# Mutating a minibinder against a Subtercola endonuclease domain-containing protein

The target is an endonuclease domain-containing protein from Subtercola, and the sequence used here may be a single domain of it.

Target sequence: MLNVVESLPSALRDAVGCVPEEMAVVLVDSALNLAIGDLTLHDLRRKFAGQGEKYARVLDRSDGGSQSGLETLVRLRLRSHGIAVRTQVRHRGVGAVDLLVGDRLVIELDGREHHDNADGFVSDRRRDLVLFSGGIERLRLTYHHVMHQWPETERVILDFVRRRRHHWRSGDRPADHLFRHARPGGTI

The site is mostly helical and rich in nonpolar side chains, with a few loops contributing. The binder is a 64-residue miniprotein.

Starting binder sequence: DFLRIFLKALFKLLGFSEEEIEEALARFSASSRPDGFYENFSDVFIEIMAKYNARRRRRRRRRR

Structure prediction before any mutation:
């Protein structure tokens, strides 16, 4: 473990040079998330100093709180349209959510954890009810939507955003404490 | 080459055994496509990480 953590920044720097920028951000996010407490974005900025504009752009778009490559891809793609996307967000009634688009649209990225057991299924349906009762729109995206059907999936999301469905109407806005910044594994 | 070194380091952090690492790395080779390495790399990498992230999310929920 220690030797792997010490070698990871150099291996990552070389890997970033070998892949397109979107994938480079996925690799950086994955490394930062797995090495929480041992490797920071600040460490990478020092390690990648002087490597050029690609490296700077990749680090500027990185987020070690990203929980998956799918989360990273959706975040980057939506933000490229000027859409406000927040990560590491907790909803008061349901806990951590994957992405908050605007202040009313939650995007959840299906992982394999929900395929295996009834407890996961029941917990999801409770979360569905709580979000619905609070007027939060919820969109579930699969691996296939993100990796193989993105143009069509994006069009659906952009249509939703264009109609301002990701924002509260003035009179319906809840208090700001409905959503807050989530910390990995912690409570506030 | 650089990608292989990075992938080994990352998968060790995920807790993969040496056997699991070699199986995972073989999937990258087997995913070669005429349209380029990067498209195949993305699919395989995201798929493997999704499997691990599902395990991590389940553990995080139970620890709360």
């Amino acid at each position: 473990m220690l030797n792997v953590v010490e070698s990871l920044p150099s291996a990552l720097r070389d890997a970033v040079g070998c892949v397109p920028e979107e994938m480079a951000v996925v690799l950086v996010d994955s490394a930062l998330n797995l090495a929480i407490g041992d490797l920071t974005l600040h460490d990478l900025r020092r390690k990648f100093a002087g490597q050029g504009e690609k490296y700077a752009r990749v680090l500027d778009r990185s987020d070690g709180g990203s929980q998956s490559g799918l989360e990273t891809l959706v975040r980057l793609r939506l933000r490229s349209h000027g859409i406000a996307v927040r990560t590491q967000v907790r909803h008061r009634g349901v806990g951590a959510v994957d992405l908050l688009v605007g202040d009313r649209l939650v995007i959840e990225l299906d992982g394999r954890e929900h395929h295996d057991n009834a407890d996961g299924f029941v917990s999801d349906r409770r979360r569905d009810l709580v979000l619905f009762s609070g007027g939060i729109e919820r969109l579930r995206l699969t691996y296939h939507h993100v990796m193989h059907q993105w143009p069509e999936t994006e069009r659906v999301i952009l249509d939703f955003v264009r109609r301002r469905r990701h924002h509260w109407r003035s009179g319906d806005r809840p208090a700001d404490h409905l959503f807050r910044h989530a910390r990995p594994g912690g409570t506030i | 080459d650089f990608l292989r070194i990075f992938l080994k380091a990352l998968f060790k952090l995920l807790g993969f055994s040496e056997e699991e690492i070699e199986e995972a790395l073989a999937r990258f080779s087997a995913s070669s496509r005429p349209d380029g390495f990067y498209e195949n790399f993305s699919d395989v990498f995201i798929e493997i990480m999704a499997k691990y992230n599902a395990r991590r999310r389940r553990r995080r929920r139970r620890r709360r």

At the start, binder helix 1 lies against target residues including Leu8, Ala15 and Val19, while helix 3 covers the target's Met23, Val26, Leu70 and Tyr143. All structures and binding outcomes here are predicted rather than measured. Each trial mutates the baseline, meaning the best binder so far, and is compared with it.

## 1. Phe41Tyr

Binder Phe41, in helix 3, rests against target Met23 and Leu27. With tyrosine in its place, computed binding drops sharply, and the baseline stands.

The variant cannot be placed reliably on the target, so its contacts are unknown. Tyrosine adds only a hydroxyl, which may be costly to bury between nonpolar side chains without a good hydrogen-bond partner.

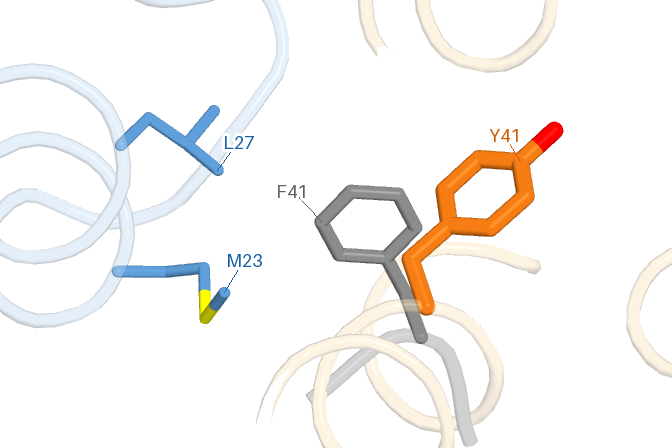
Phe41Tyr, overlaid on the earlier design's pose, with the old side chain gray, the new one orange and target Met23 and Leu27 blue. These views use one predicted model apiece and draw its polar contacts as dashes; the discussion ignores those that don't recur across predictions.

## 2. Ser42Leu

The next binder residue, Ser42, only grazes target Met23 and Met147. Replacing it with leucine is expected to enhance affinity, and this variant becomes the baseline.

Leu42 packs against target Val26, and the binder shifts. Its Leu3 trades target Ala15 and Cys18 for Met23, its Leu13 gains target Val5 and Leu8, and its Leu10 loses target Ala31. A larger, nonpolar side chain probably fills space that serine leaves open, though the new pose may also contribute.

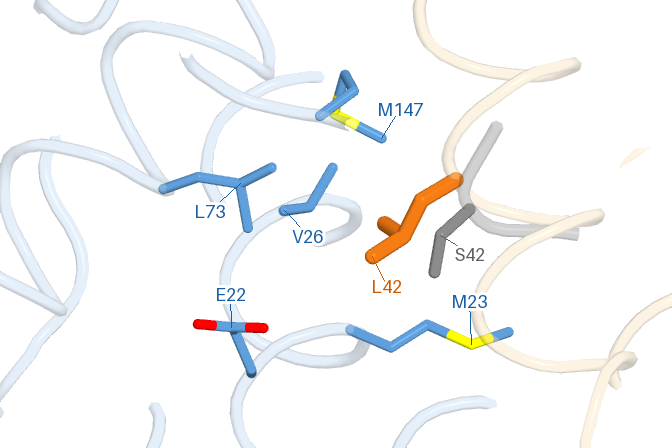
Ser42Leu among target Glu22, Met23, Val26, Leu73 and Met147.

## 3. Phe2Pro/Leu13Glu

In binder helix 1, Phe2 touches target Asp14, and Leu13 sits among target Val4, Val5, Leu8 and Ile36. The paired mutations leave computed binding about level and are not kept.

Pro2 meets target Asp14 and Cys18, while Glu13 retains only Ile36. Binder Leu14 and Tyr52 pick up target Ile36 and Leu34, respectively. These gains may offset the packing lost at position 13.

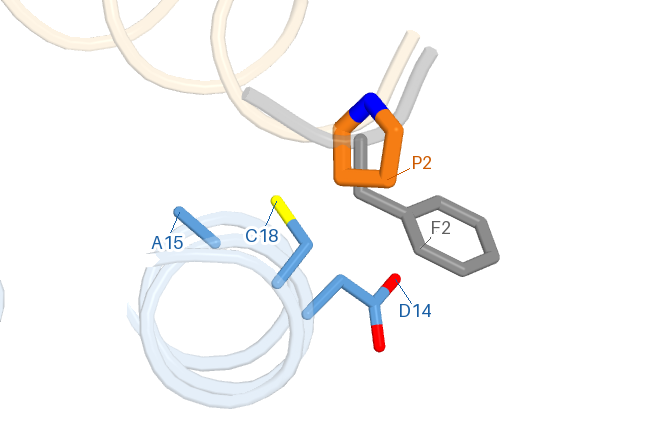
Phe2Pro beside target Asp14, Ala15 and Cys18.

## 4. Phe2Tyr

Here binder Phe2, whose partner is target Asp14, acquires a hydroxyl. The mutation is predicted to be harmless but no improvement, so phenylalanine stays.

Tyr2 still leans on target Asp14. The hydroxyl forms no evident hydrogen bond to the target and may simply face water.

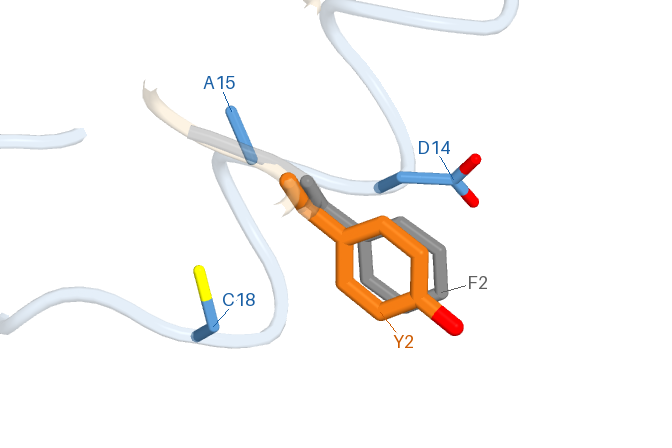
Phe2Tyr near target Asp14, Ala15 and Cys18.

## 5. Leu3Ile/Ala9Met

Binder Leu3 contacts target Val19 and Met23, whereas binder Ala9 scarcely reaches target Val4 and Leu8. Expected affinity is essentially unchanged by the two mutations, and neither is carried forward.

Ile3 keeps both of leucine's partners, as suits a side chain of the same size and chemistry. Met9 extends to target Val4, Ser7, Leu8 and Ala11. The added contact brings no net benefit, perhaps because holding a flexible methionine still has its own cost.

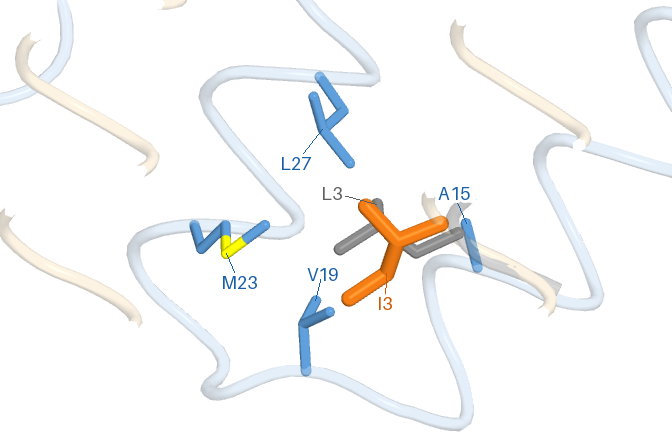
Leu3Ile with target Ala15, Val19, Met23 and Leu27.

## 6. Leu13His

Histidine replaces binder Leu13, which lies on the nonpolar patch of target Val4, Val5, Leu8 and Ile36. Computed binding goes down, and leucine is retained.

His13 touches target Leu8, Ala35 and Asp38 and hydrogen-bonds to Asp38, while binder Tyr52 gains target Leu34. The new bond apparently does not repay the lost packing. Polarity alone is an incomplete explanation, since glutamate is tolerated here in the company of Pro2.

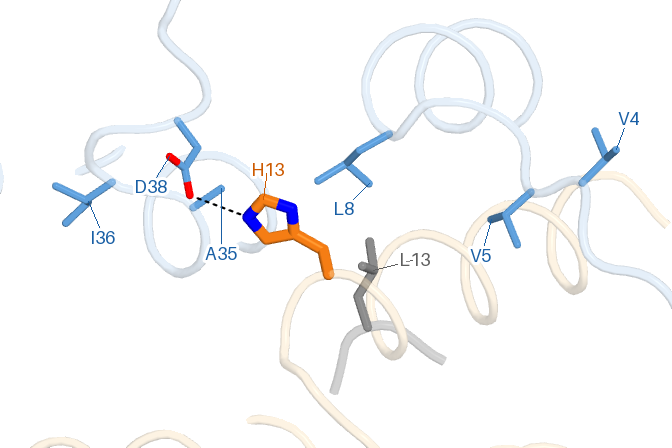
Leu13His amid target Val4, Val5, Leu8, Ala35, Ile36 and Asp38.

## 7. Ala50Glu/Asn53Lys

On binder helix 3, Ala50 has no consistent target partner, and Asn53 just brushes target Gln67. Mutating both is predicted to be neutral, leaving the baseline in place.

Glu50 touches target Gly111 and hydrogen-bonds to the backbone of target Arg112. Lys53 hydrogen-bonds to the target's Asn33 and Gln67 backbone. Such bonds may earn little because they replace similar ones to water.

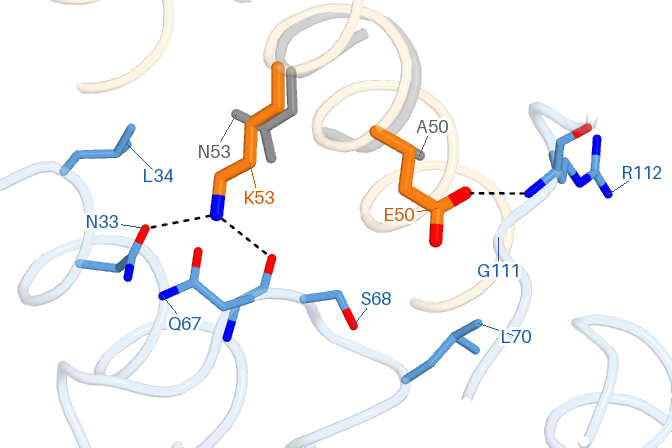
Ala50Glu/Asn53Lys near target Asn33, Gln67, Gly111 and Arg112.

## 8. Ile46Met/Asn53Lys

Binder Ile46 nestles against target Gly69, Leu70, Tyr143 and Met147, while binder Asn53 skims target Gln67. This combination is expected to reduce affinity and is dropped.

Met46 keeps only target Gly69 and Tyr143, and Lys53 reaches target Leu34 and bonds to the Gln67 backbone. A few contacts appear elsewhere, but binder Leu3 loses target Met23, and binder Phe6 and Leu13 lose target Leu8. Since Lys53 is tolerated in trial 7, Met46 is the likelier cause: an unbranched chain may fill this hollow less well than isoleucine.

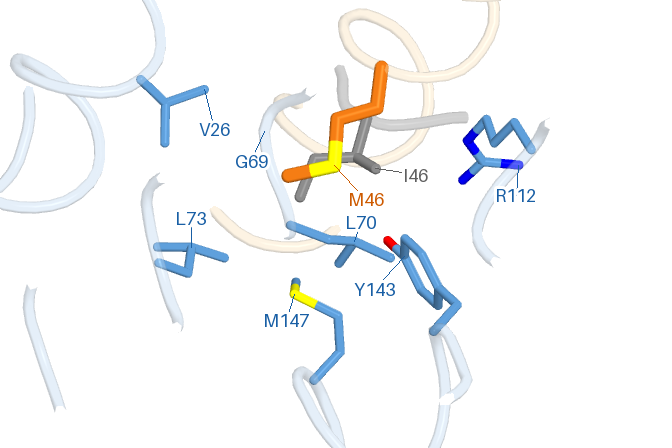
Ile46Met surrounded by target Gly69, Leu70, Leu73, Tyr143 and Met147.

## 9. Arg61Trp

Arg61, in the binder's arginine-rich end, makes no lasting contact with the target. Computed binding holds steady with tryptophan, and the mutation is not adopted.

Trp61 finds no regular partner either. A large aromatic ring presumably offers little where it has no surface to settle on.

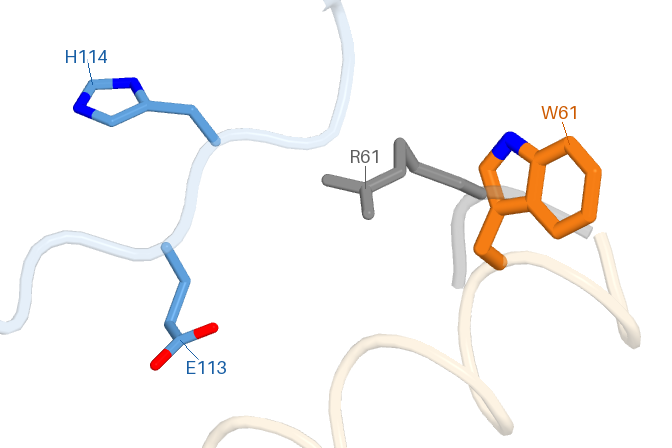
Arg61Trp shown with target Glu113 and His114.

## 10. Ala9Arg/Ser31Tyr

Binder Ala9 lightly touches target Val4 and Leu8, and Ser31, in a binder loop, has no stable target contact. Together the mutations are predicted to be harmful, so both are discarded.

Arg9 only skirts target Val5, Glu6 and Leu8, and Tyr31 remains unengaged. Binder Leu13 loses target Val4 and Val5. That lost packing could matter, as could an effect on the loop, but this trial cannot separate them.

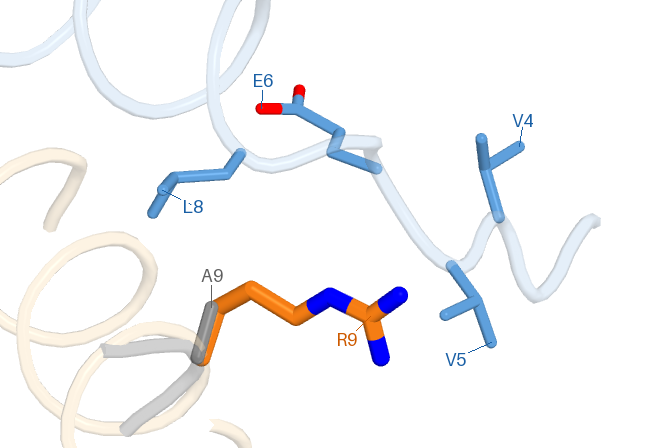
Ala9Arg next to target Val4, Val5, Glu6 and Leu8.

## 11. Leu3Phe/Arg57Lys

Binder Leu3 sits against target Val19 and Met23, while binder Arg57 lacks a persistent partner. Computed binding falls steeply for this pair, and the baseline is unchanged.

Phe3 makes only glancing contact with target Ala15, Cys18 and Val19, and Lys57 has no steady contact. The ring may be too bulky for leucine's place, which seems likelier than a large penalty from the charge-preserving swap at position 57.

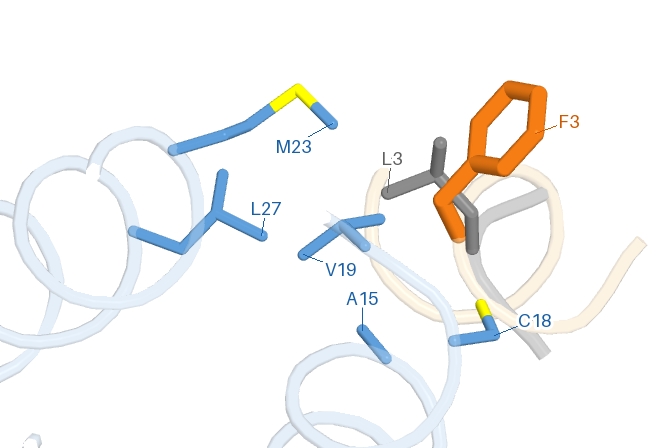
Leu3Phe among target Ala15, Cys18, Val19, Met23 and Leu27.

## 12. Leu3Phe/Leu42Met

Two binder leucines change: Leu3, on target Val19 and Met23, and Leu42, on target Val26. The result is a large reduction in expected affinity, and both leucines stay.

Phe3 holds only target Val19. Met42 spans target Met23 and Val26, and binder Tyr52 gains target Leu34. Because methionine preserves the Val26 contact, suspicion falls on Phe3, which this variant shares with trial 11.

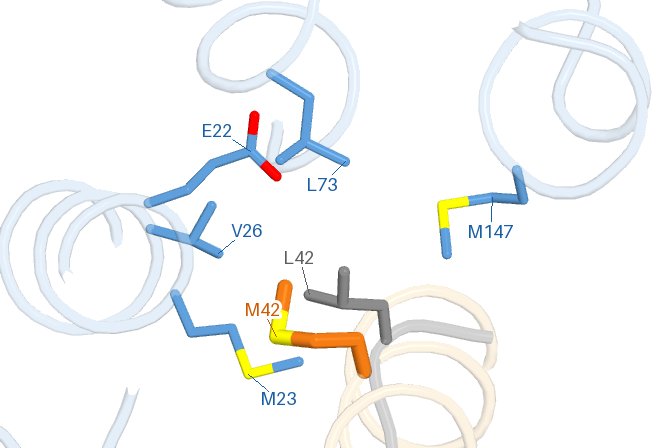
Leu42Met facing target Glu22, Met23, Val26, Leu73 and Met147.

## 13. Lys12Glu/Tyr52Phe

Binder Lys12 lies along target Val4, and binder Tyr52 is in marginal contact with target Leu34. These mutations are predicted to be harmless, with no gain to carry forward.

Glu12 only grazes target Val4, and Phe52 remains at the fringe of target Leu34. Neither the positive charge nor the hydroxyl appears essential.

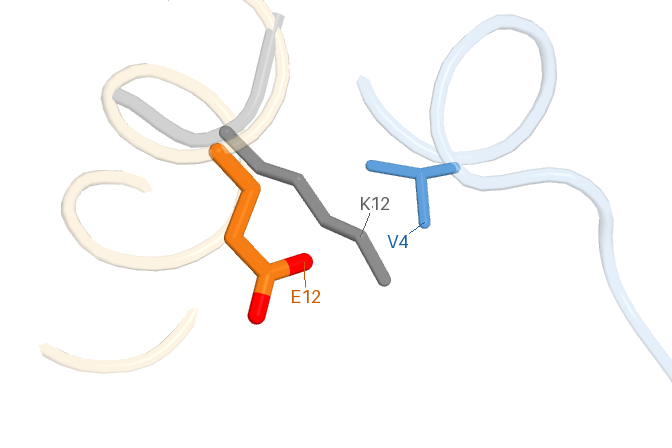
Lys12Glu beside target Val4.

## 14. Ala9Arg

Binder Ala9, at the edge of target Val4 and Leu8, now becomes arginine on its own. There is no appreciable change in computed binding, and alanine remains.

Arg9 packs against target Leu8, while binder Leu13 loses target Val5, plausibly an even trade. The decline in trial 10 therefore seems to come from Ser31Tyr or from the combination, though Tyr31 has no target contacts to explain it.

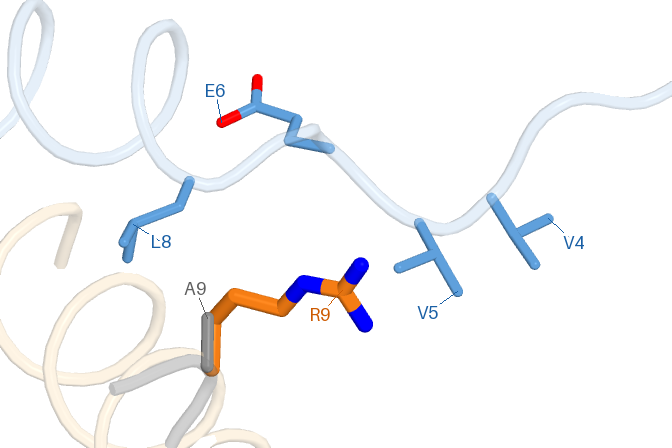
Ala9Arg with target Val4, Val5, Glu6 and Leu8.

## 15. Phe2Asn

A small polar amide replaces the ring of binder Phe2, which rests on target Asp14. Predicted affinity stays about where it was, as does the baseline.

Asn2 keeps the Asp14 contact, and binder Ala54 gains target Glu113. Position 2 does not seem to need an aromatic or even a nonpolar side chain.

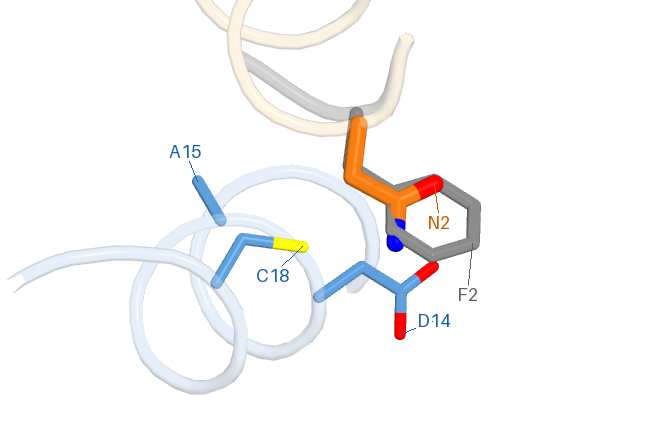
Phe2Asn alongside target Asp14, Ala15 and Cys18.

## 16. Leu3Thr/Arg61Gln

Binder Leu3 engages target Val19 and Met23, whereas binder Arg61 has no regular partner. The double mutation is predicted to be very harmful and is set aside.

Thr3 hardly reaches target Met23, binder Leu13 loses target Val4 and Val5, and Gln61 stays unengaged. Position 61 accepts even tryptophan, so threonine is the probable cause, being perhaps too short and polar for this surface.

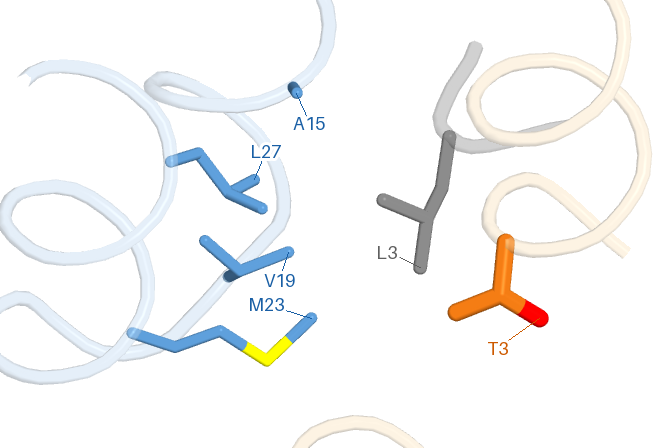
Leu3Thr near target Ala15, Val19, Met23 and Leu27.

## 17. Leu3Phe/Asn53Tyr

This trial alters binder Leu3, packed against target Val19 and Met23, and binder Asn53, loosely touching target Gln67. Computed binding goes far down, and neither mutation is kept.

Phe3 retains both partners this time. Tyr53 hydrogen-bonds to target Asn33 and lies against Gln67, binder Tyr52 gains target Leu34, and binder Leu13 loses target Leu8. The contacts do not explain so large a fall. Still, Phe3 fares badly with three different companions, suggesting that it can touch the site without fitting it.

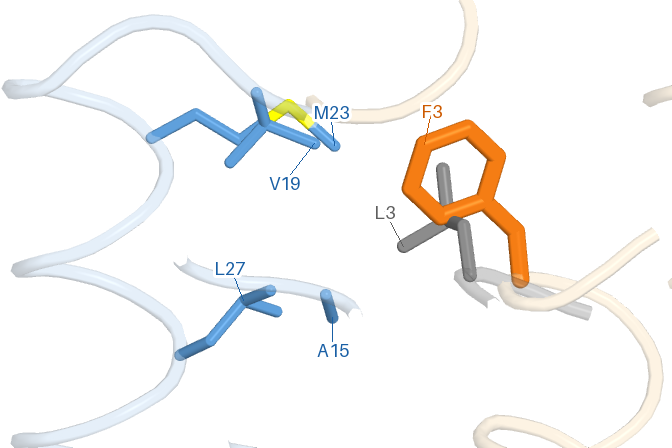
Leu3Phe against target Ala15, Val19, Met23 and Leu27.

## 18. Phe2Pro/Leu10Phe

Binder Phe2 contacts target Asp14, and binder Leu10 only brushes target Leu8, Leu34 and Ile36. The pair is predicted to be helpful and joins the baseline.

Pro2 touches target Asp14 and Cys18, and Phe10 settles against target Ser30, Ala31 and Ile36. Binder Leu14 gains target Ile36, and target Leu34 exchanges binder Met49 for Tyr52. The larger ring plausibly fills a gap that leucine leaves. Neither mutation is tested alone, however, and a benefit from Pro2 could be masked by Glu13 in trial 3.

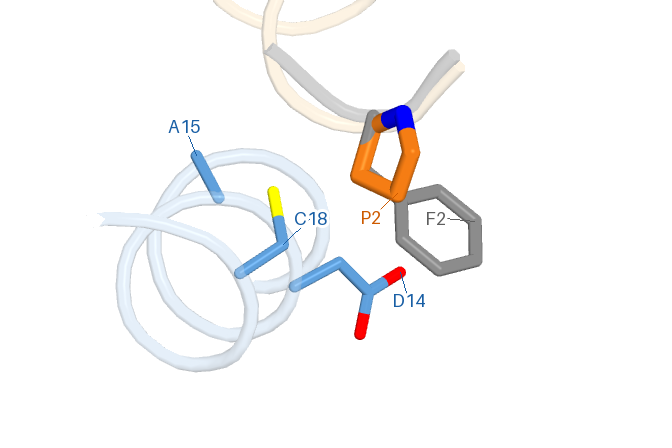
Phe2Pro with target Asp14, Ala15 and Cys18.

## The resulting design and what the predictions favor

The best design carries Phe2Pro/Leu10Phe/Ser42Leu, and its computed binding is far above that of the starting binder, with a confidently predicted interface.

Final binder sequence: DPLRIFLKAFFKLLGFSEEEIEEALARFSASSRPDGFYENFLDVFIEIMAKYNARRRRRRRRRR

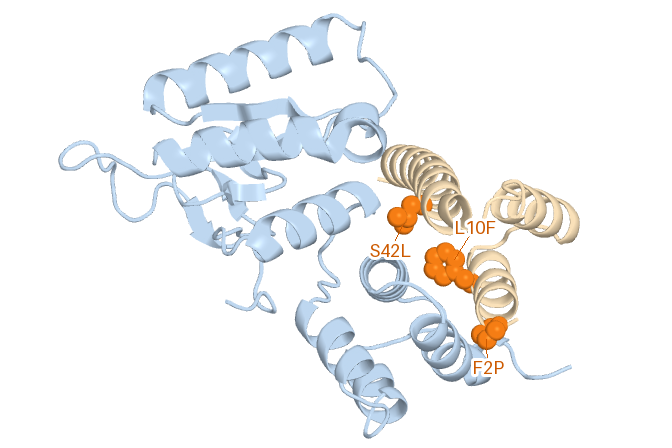
The whole final complex, with the target pale blue, the binder pale orange and the mutated side chains Pro2, Phe10 and Leu42 as orange spheres.

The predictions favor a closely fitted nonpolar face across two binder helices. On helix 1, Leu3 covers target Val19 and Met23, Phe6 lies among target Leu8, Ala11, Leu12, Ala15 and Leu27, and binder Phe10, Leu13 and Leu14 gather around target Ile36. On helix 3, Phe41, Leu42 and Phe45 cover target Met23, Val26 and Leu27, with Leu42 also reaching target Leu73. Binder Ile46 meets target Leu70, Tyr143 and Met147, and binder Asp43 hydrogen-bonds to that tyrosine. Phe6, Leu14, Asp43 and Phe45 are never mutated, so their roles rest on modelled contacts alone.

The favored binder side chains are a medium aliphatic one at position 3, phenylalanine at 41, leucine at 13 and 42, isoleucine at 46, and phenylalanine at 10 together with proline at 2. Positions 2, 9 and 61 accept varied chemistry, and extra hydrogen bonds from 50 and 53 bring no computed gain. The predictions argue against tyrosine at 41 and histidine at 13 and, on the evidence of paired mutations, against phenylalanine or threonine at 3, methionine at 46 and possibly tyrosine at 31.